# Exploring a nanobody against polyhydroxyalkanoic acid synthase

Target, polyhydroxyalkanoic acid synthase: MSSIDIRHDHSRTPAQARAAIEDAARKLTDRYGIASHWEGDTLRIARAGVDGAINLLPQQVQVTAELGFLLSAMQPMVESEIRRLLAEKLA

Starting nanobody, numbered sequentially like the target: QVQLQESGGGLVQAGGSLRLSCAASGRTSGIIFMGWFRQAPGKEREFVAAVVVIDGYSYNADSVKGRFTISRDNAKNTVSLQMNSLKPEDTAVYYCAALRFDRAAGEFYLYWGQGTQVTVSS

Folding the sequences together gives this model.
């Protein structure tokens, strides 16, 4: 099992940050069919082998993911892609 | 079900070049990443390079930056790894890998090829 914990600082308002994350989630659904749902200030993606969360914090977004054994080899690519998307959406 | 077929491995002198190819077939819709890993004897499988299928953005491991280039042929569902300035420590079995999300099942799947041997002699 491998874990990802990425924190990305930003200077947006909480509403602006939430809107950016909602836009990213919509694009994941449109592109790949990956669904997510909100629990308070946390956007969750849970599938077999993947438990992902995006936490809206004051002036920061935190992305966590737990990758099961069969998917753990992908951790470097998933981390790199998460960092790229956060930089793009929260620039 | 995705099948991955590697080709292009072999024996090469240090400083030489090889080009690996990987063709994906079967249920290829929903592939998010395609890329290469390698495993030397007695070592764990390690990441080499990958491409994001939808936009072509690529990532390389630090150990191969500047020497290896991954590219994608969209028309053939193929990724290639150009390996230049090869060193004996690049000797390994190279595996193609693909991460796919299946919309119908709602699940992520990781697929592996059979592997192709690359041997770099000094």
């Amino acid at each position: 099992m491998s874990s990802i914990d990425i924190r990305h600082d930003h200077s947006r308002t909480p509403a602006q940050a939430r809107a950016a994350i909602e836009d990213a989630a919509r694009k994941l659904t449109d592109r790949y069919g990956i669904a997510s749902h909100w629990e308070g200030d946390t956007l969750r993606i849970a599938r077999a082998g993947v438990d992902g969360a995006i936490n809206l914090l004051p002036q920061q977004v935190q992305v966590t993911a737990e990758l099961g054994f069969l998917l753990s080899a992908m951790q470097p690519m998933v981390e790199s892609e998460i960092r790229r998307l956060l930089a793009e959406k929260l620039a | 079900q995705v099948q991955l077929q590697e080709s292009g491995g072999g024996l090469v002198q240090a400083g030489g070049s090889l080009r690996l190819s990987c063709a994906a077939s079967g249920r290829t819709s929903g592939i998010i990443f395609m890329g290469w890993f390698r495993q030397a004897p007695g070592k764990e499988r390690e990441f080499v390079a990958a491409v994001v299928v939808i936009d072509g953005y690529s990532y390389n491991a630090d150990s191969v930056k500047g020497r290896f280039t991954i590219s994608r042929d969209n028309a053939k569902n193929t990724v290639s790894l150009q390996m230049n300035s090869l060193k004996p420590e690049d000797t390994a079995v190279y595996y193609c890998a693909a991460l796919r999300f299946d919309r119908a099942a709602g699940e992520f799947y990781l697929y592996w090829g059979q592997g192709t041997q690359v041997t770099v002699s000094s």

All structures and binding outcomes here are computational predictions, and none has been measured.

## Mutant 1

Does changing the binder's tyrosine 59 to phenylalanine, arginine 103 to tyrosine, glycine 106 to proline and glutamate 107 to serine improve target recognition? In CDR2, Tyr59 touches target Ser80 and hydrogen-bonds to Glu81 and Arg84. In CDR3, Arg103 bonds to the target's Asp30 backbone, Gly106's backbone bonds to target Arg47, and Glu107 grazes target Ala48.

Result: No, predicted recognition worsens sharply. No reliable complex emerges, and no single replacement can be blamed.

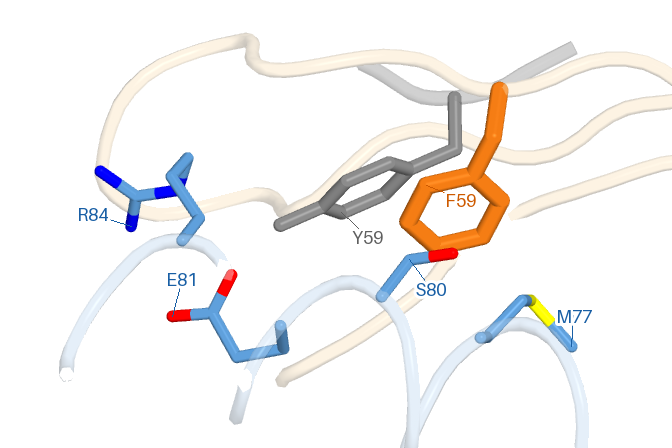
Tyrosine 59 to phenylalanine near target Ser80, Glu81 and Arg84, with the old side chain gray, the new orange and the target blue. The close-ups each come from a single predicted structure, whose polar contacts are dashed; only those that persist from model to model count as bonds in the text.

## Mutant 2

Could isoleucine 32 to methionine and arginine 103 to threonine tighten the binder's hold? Ile32, in CDR1, rests against target Tyr32, while Arg103 reaches target Asp30 and Gly33.

Result: No, the predicted hold is looser. Met32 additionally touches target Ile34, and Thr103 bonds to the target's Tyr32 backbone instead. The shorter threonine may give up useful reach.

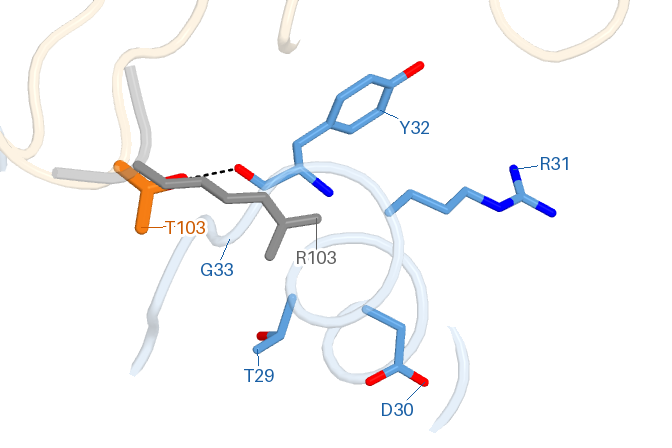
Arginine 103 to threonine beside target Asp30, Tyr32 and Gly33.

## Mutant 3

What is expected from phenylalanine 101 to tyrosine and leucine 110 to glutamate? Within CDR3, Phe101 lies against target Gly33, Ile34 and Arg47, and Leu110 against target Leu71 and Met74.

Result: Binding is likely much weaker than the parent sequence's. Tyr101 loses target Arg47, and Glu110 trades its partners for target Leu70. A charge probably suits this greasy patch poorly.

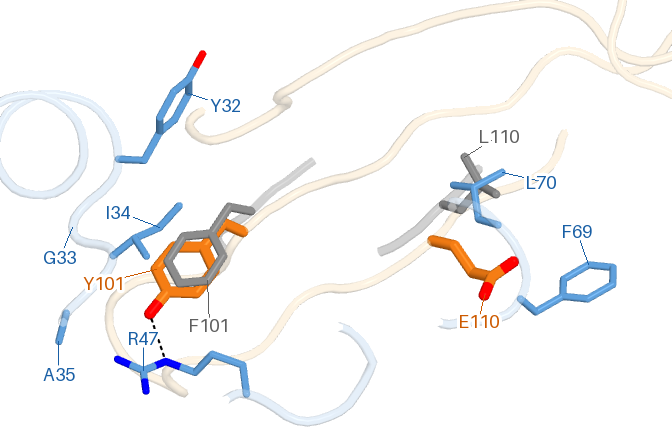
Phenylalanine 101 to tyrosine and leucine 110 to glutamate, with target Ile34, Arg47 and Leu70.

## Mutant 4

Does recognition improve with tyrosine 57 to tryptophan, phenylalanine 101 to methionine, glycine 106 to tyrosine and phenylalanine 108 to valine? Tyr57 leans on target Arg84. Phe101, Gly106 and Phe108 surround target Arg47, with Phe108 also touching target Ile34, Val50 and Leu71.

Result: No, predicted recognition falls steeply, with no dependable binding arrangement. Removing both phenylalanine rings may leave this hydrophobic surface underfilled.

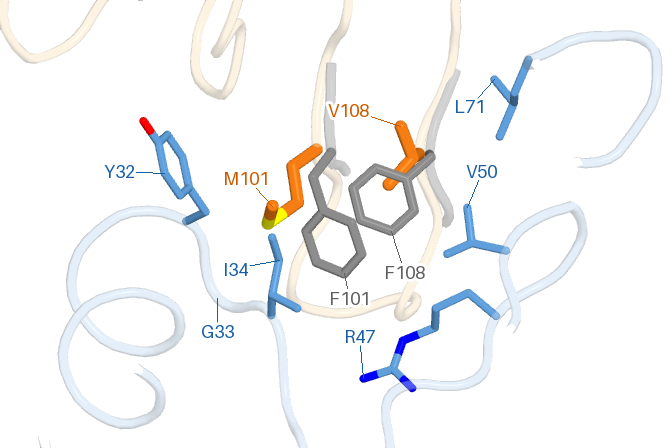
Phenylalanine 101 to methionine and phenylalanine 108 to valine, overlaid on the parent's pose near target Ile34, Arg47 and Val50.

## Mutant 5

Could glycine 106 to lysine and phenylalanine 108 to arginine strengthen the hold? Both original residues contact target Arg47, Phe108 amid hydrophobic neighbors.

Result: No, the modelled hold is far looser, and the binder has no clear placement. The new positive charges plausibly repel target Arg47.

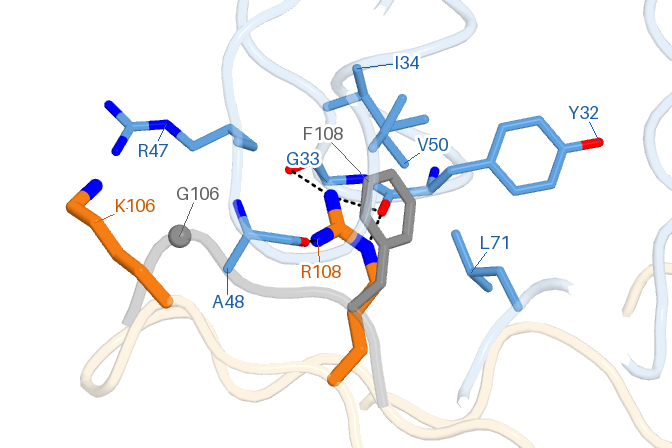
Glycine 106 to lysine and phenylalanine 108 to arginine around target Arg47, Val50 and Leu71.

## Mutant 6

How should isoleucine 32 to valine and glutamate 107 to isoleucine affect binding? The originals touch target Tyr32 and, faintly, Ala48, respectively.

Result: Binding is likely greatly impaired. Both replacements keep those contacts, but binder Gly106 and Phe108 lose touch with target Arg47, suggesting an indirect shift in CDR3.

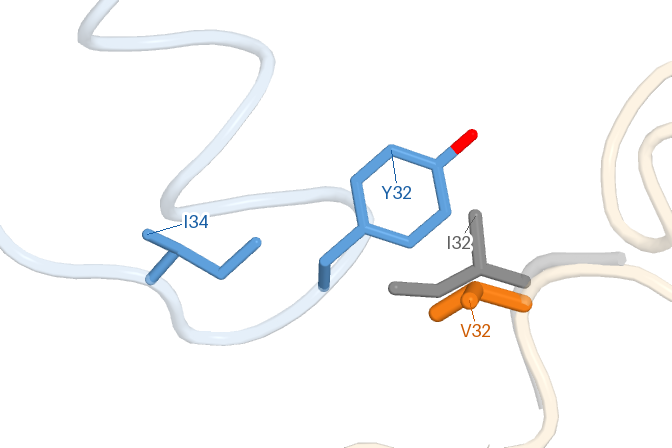
Isoleucine 32 to valine beside target Tyr32 and Ile34.

## Mutant 7

Do tyrosine 59 to phenylalanine and glycine 106 to glutamate improve recognition? Tyr59 hydrogen-bonds to target Glu81 and Arg84, while Gly106 offers target Arg47 only its backbone.

Result: Yes, predicted recognition improves, and this becomes the parent sequence. Glu106 forms a salt bridge with target Arg47, and Phe59 rests on target Ser80 and Glu81 without the hydrogen bonds. Charge pairing may explain the gain, though neither replacement is tested alone.

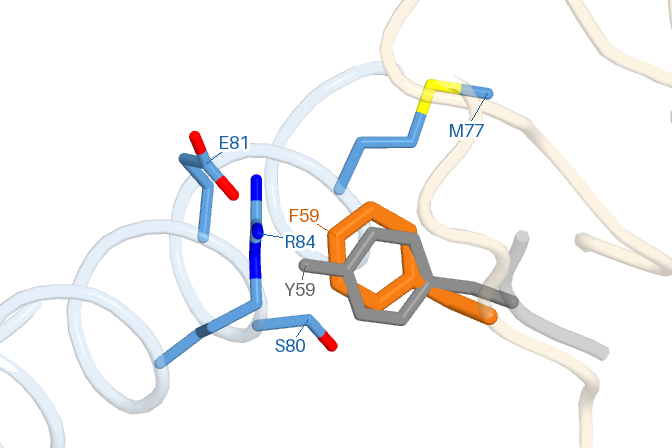
Tyrosine 59 to phenylalanine alongside target Met77, Ser80, Glu81 and Arg84.

## Mutant 8

Could phenylalanine 108 to tyrosine and leucine 110 to phenylalanine give a tighter hold? Both originals touch target Leu71, with Phe108 extending to target Val50 and Leu110 to target Met74.

Result: No, a much looser hold is predicted, without a trustworthy pose. The added hydroxyl and bulkier ring may crowd a snug region.

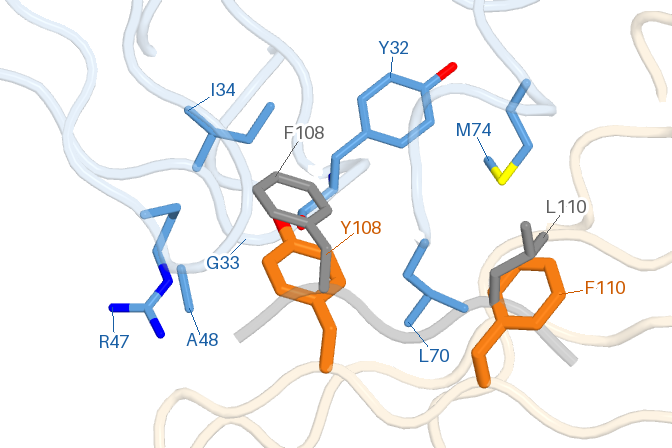
Phenylalanine 108 to tyrosine and leucine 110 to phenylalanine near target Ile34, Arg47 and Met74.

## Mutant 9

What should follow from isoleucine 54 to glutamate and glutamate 106 to glycine? Ile54, in CDR2, lies against target Arg31, and Glu106 pairs with target Arg47.

Result: Binding is likely far below the parent sequence's. Glu54 gains a salt bridge to target Arg31, but Gly106 reverts to a backbone bond, and binder Phe101 loses target Ile34 and Arg47. Salt bridges appear not to be interchangeable here.

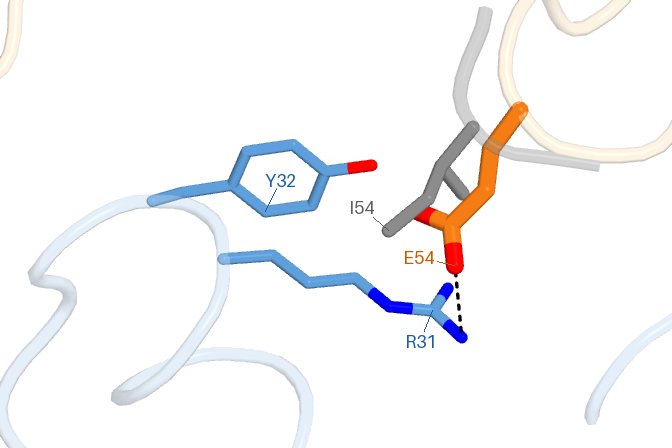
Isoleucine 54 to glutamate beside target Arg31 and Tyr32.

## Mutant 10

Is recognition improved by valine 52 to glutamine, isoleucine 54 to leucine, tyrosine 57 to serine and arginine 103 to glutamine? Val52 brushes target Tyr32, Glu81 and Arg84. Ile54 meets target Arg31, Tyr57 target Arg84, and Arg103 now target Tyr32 and Gly33.

Result: No, predicted recognition drops heavily, leaving the pose uncertain. Losing the ring at 57 is one possible contributor.

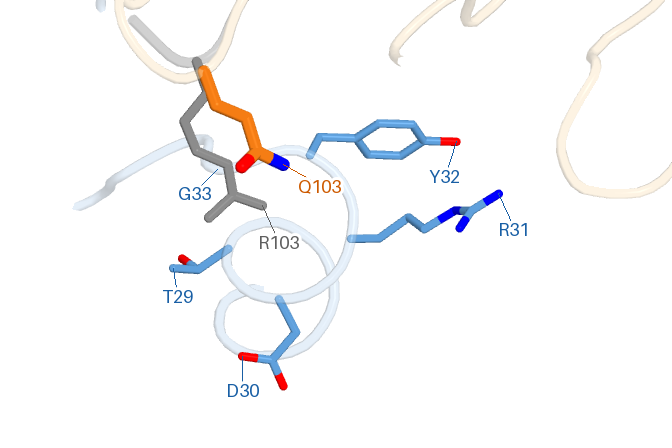
Arginine 103 to glutamine near target Asp30, Tyr32 and Gly33.

## Mutant 11

Could phenylalanine 33 to tyrosine, alanine 50 to phenylalanine, phenylalanine 59 to alanine and glutamate 106 to tryptophan tighten the hold? Phe33, Ala50 and Phe59 together cover target Met77, Val78, Ser80 and Glu81, while Glu106 pairs with target Arg47.

Result: No, the computed hold is far weaker, with no convincing complex. Crowding around target Met77 and the loss of the acid could both matter.

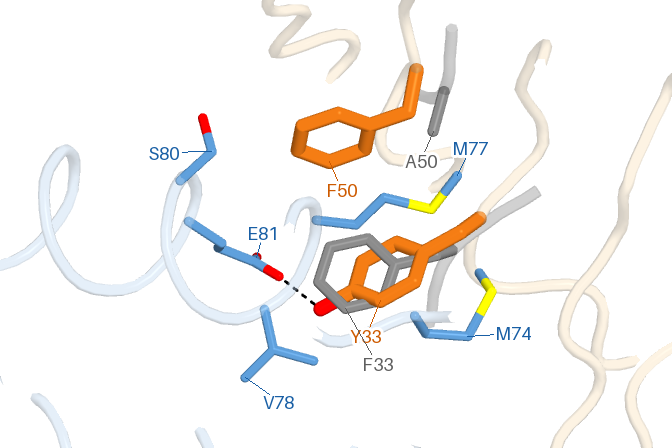
Phenylalanine 33 to tyrosine and alanine 50 to phenylalanine around target Met77, Val78 and Glu81.

## Mutant 12

What is the outlook for isoleucine 54 to proline and leucine 110 to arginine? Ile54 contacts target Arg31, and Leu110 target Leu71 and Met74.

Result: Binding is likely severely impaired, and no pose is well supported. Proline may distort CDR2, while arginine again brings charge to a nonpolar patch.

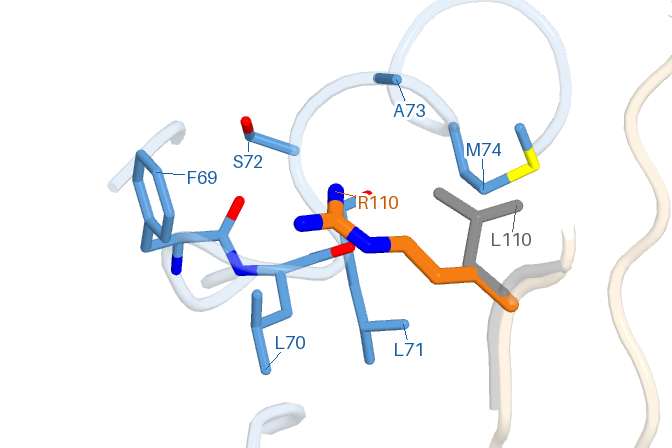
Leucine 110 to arginine, overlaid on the parent's pose near target Leu71 and Met74.

## Mutant 13

Does recognition benefit from isoleucine 32 to valine, tyrosine 57 to asparagine, phenylalanine 101 to tryptophan and phenylalanine 108 to histidine? Ile32 touches target Tyr32, Tyr57 touches target Arg84, and the phenylalanines share target Ile34 and Arg47.

Result: No, predicted recognition is much worse, without a credible complex. Aromatic character alone may not substitute for phenylalanine's shape and low polarity.

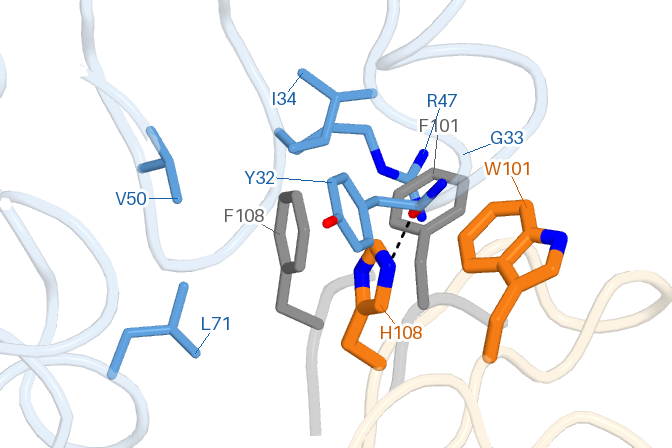
Phenylalanine 101 to tryptophan and phenylalanine 108 to histidine near target Ile34, Arg47 and Val50.

## Mutant 14

Could isoleucine 32 to leucine, aspartate 55 to threonine, phenylalanine 101 to leucine and glutamate 106 to lysine firm up the hold? Ile32 and Phe101 cover the target's Tyr32 to Ile34 stretch. Asp55 and Glu106 form salt bridges with target Arg84 and Arg47, respectively.

Result: No, the expected hold is far looser, and the pose is unresolved. Removing both acids probably sacrifices attraction to these arginines.

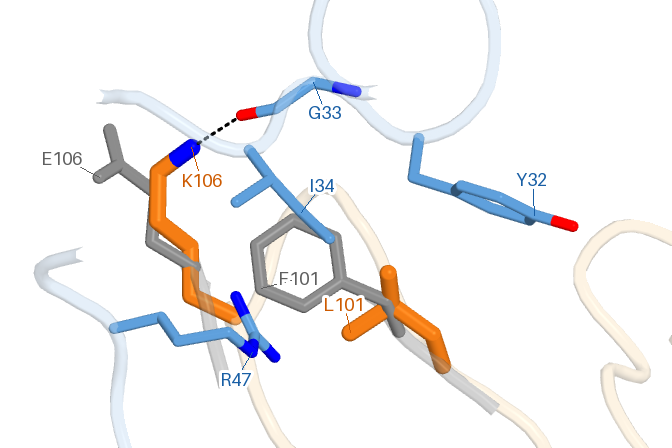
Phenylalanine 101 to leucine and glutamate 106 to lysine near target Ile34 and Arg47.

## Mutant 15

How should isoleucine 54 to tyrosine, tyrosine 57 to tryptophan, tyrosine 109 to histidine and leucine 110 to valine affect binding? Ile54 meets target Arg31 and Tyr57 target Arg84. Tyr109 skims target Leu71, while Leu110 contacts target Leu71 and Met74.

Result: Binding is likely improved, and this becomes the parent sequence. Tyr54 and Val110 keep their partners, Trp57 adds target Ser80, and His109 makes no lasting contact. Binder Trp112 also gains target Met74. Broad rings against arginines may help, but the credit is shared.

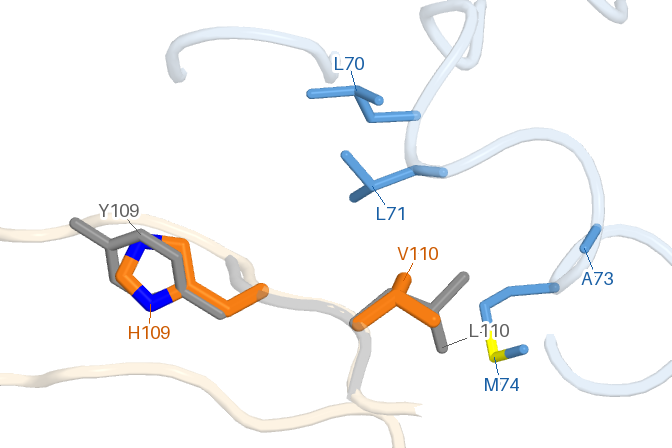
Tyrosine 109 to histidine and leucine 110 to valine beside target Leu71 and Met74.

## Mutant 16

Do tryptophan 57 to methionine and leucine 99 to proline improve recognition? Trp57 spans target Ser80 and Arg84, and Leu99, in CDR3, touches target Met74.

Result: No, predicted recognition worsens greatly. Met57 loses target Ser80. Pro99 keeps its partner, while binder Glu107 and Phe108 engage target Ala48, hinting that CDR3 is reshaped.

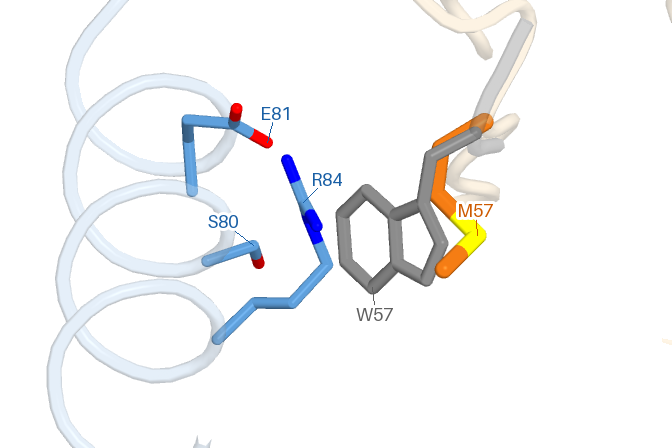
Tryptophan 57 to methionine near target Ser80, Glu81 and Arg84.

## Mutant 17

Could valine 52 to tryptophan and valine 110 to tyrosine tighten the hold? Val52 only brushes target Tyr32, Glu81 and Arg84, while Val110 sits against target Leu71 and Met74.

Result: No, the predicted hold is much looser, with no reliable placement. Either large ring may exceed the available space.

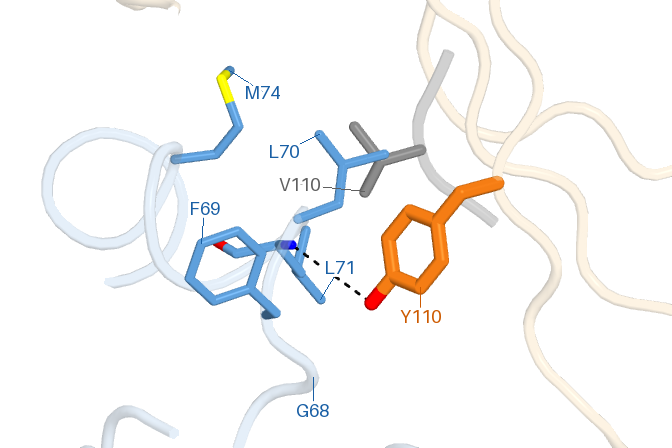
Valine 110 to tyrosine near target Leu70, Leu71 and Met74.

## What this target wants

Mutant 15 is the overall best, predicted to bind far better than the start. It carries Phe59 and Glu106 from mutant 7, plus Tyr54, Trp57, His109 and Val110.

Final sequence: QVQLQESGGGLVQAGGSLRLSCAASGRTSGIIFMGWFRQAPGKEREFVAAVVVYDGWSFNADSVKGRFTISRDNAKNTVSLQMNSLKPEDTAVYYCAALRFDRAAEEFHVYWGQGTQVTVSS

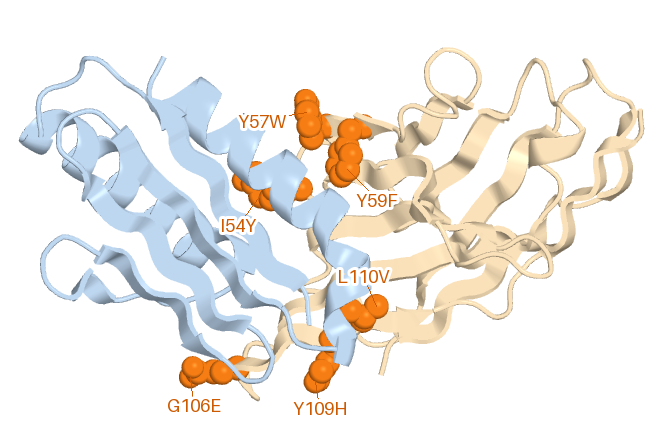
The final complex, with the target pale blue, the binder pale orange and side chains differing from the start as orange spheres.

The predictions favor hydrophobic coverage of the target helix around Met74 and Met77, supplied by binder Phe33, Ala50, Phe59 and Leu99 and framework residues Phe37, Phe47 and Trp112. They also favor keeping binder Phe101 and Phe108 against target Ile34 and Arg47, and a modest aliphatic residue at 110 against target Leu71 and Met74.

Target arginines appear to suit acids and rings: binder Glu106 for Arg47, Asp55 and Trp57 for Arg84, and Tyr54 for Arg31.

Since replacements always come in groups, the warnings are inferences. The predictions argue against positive charge near target Arg47, charges or large rings at binder position 110, prolines in the contacting loops, and substitutes for binder Phe101 or Phe108.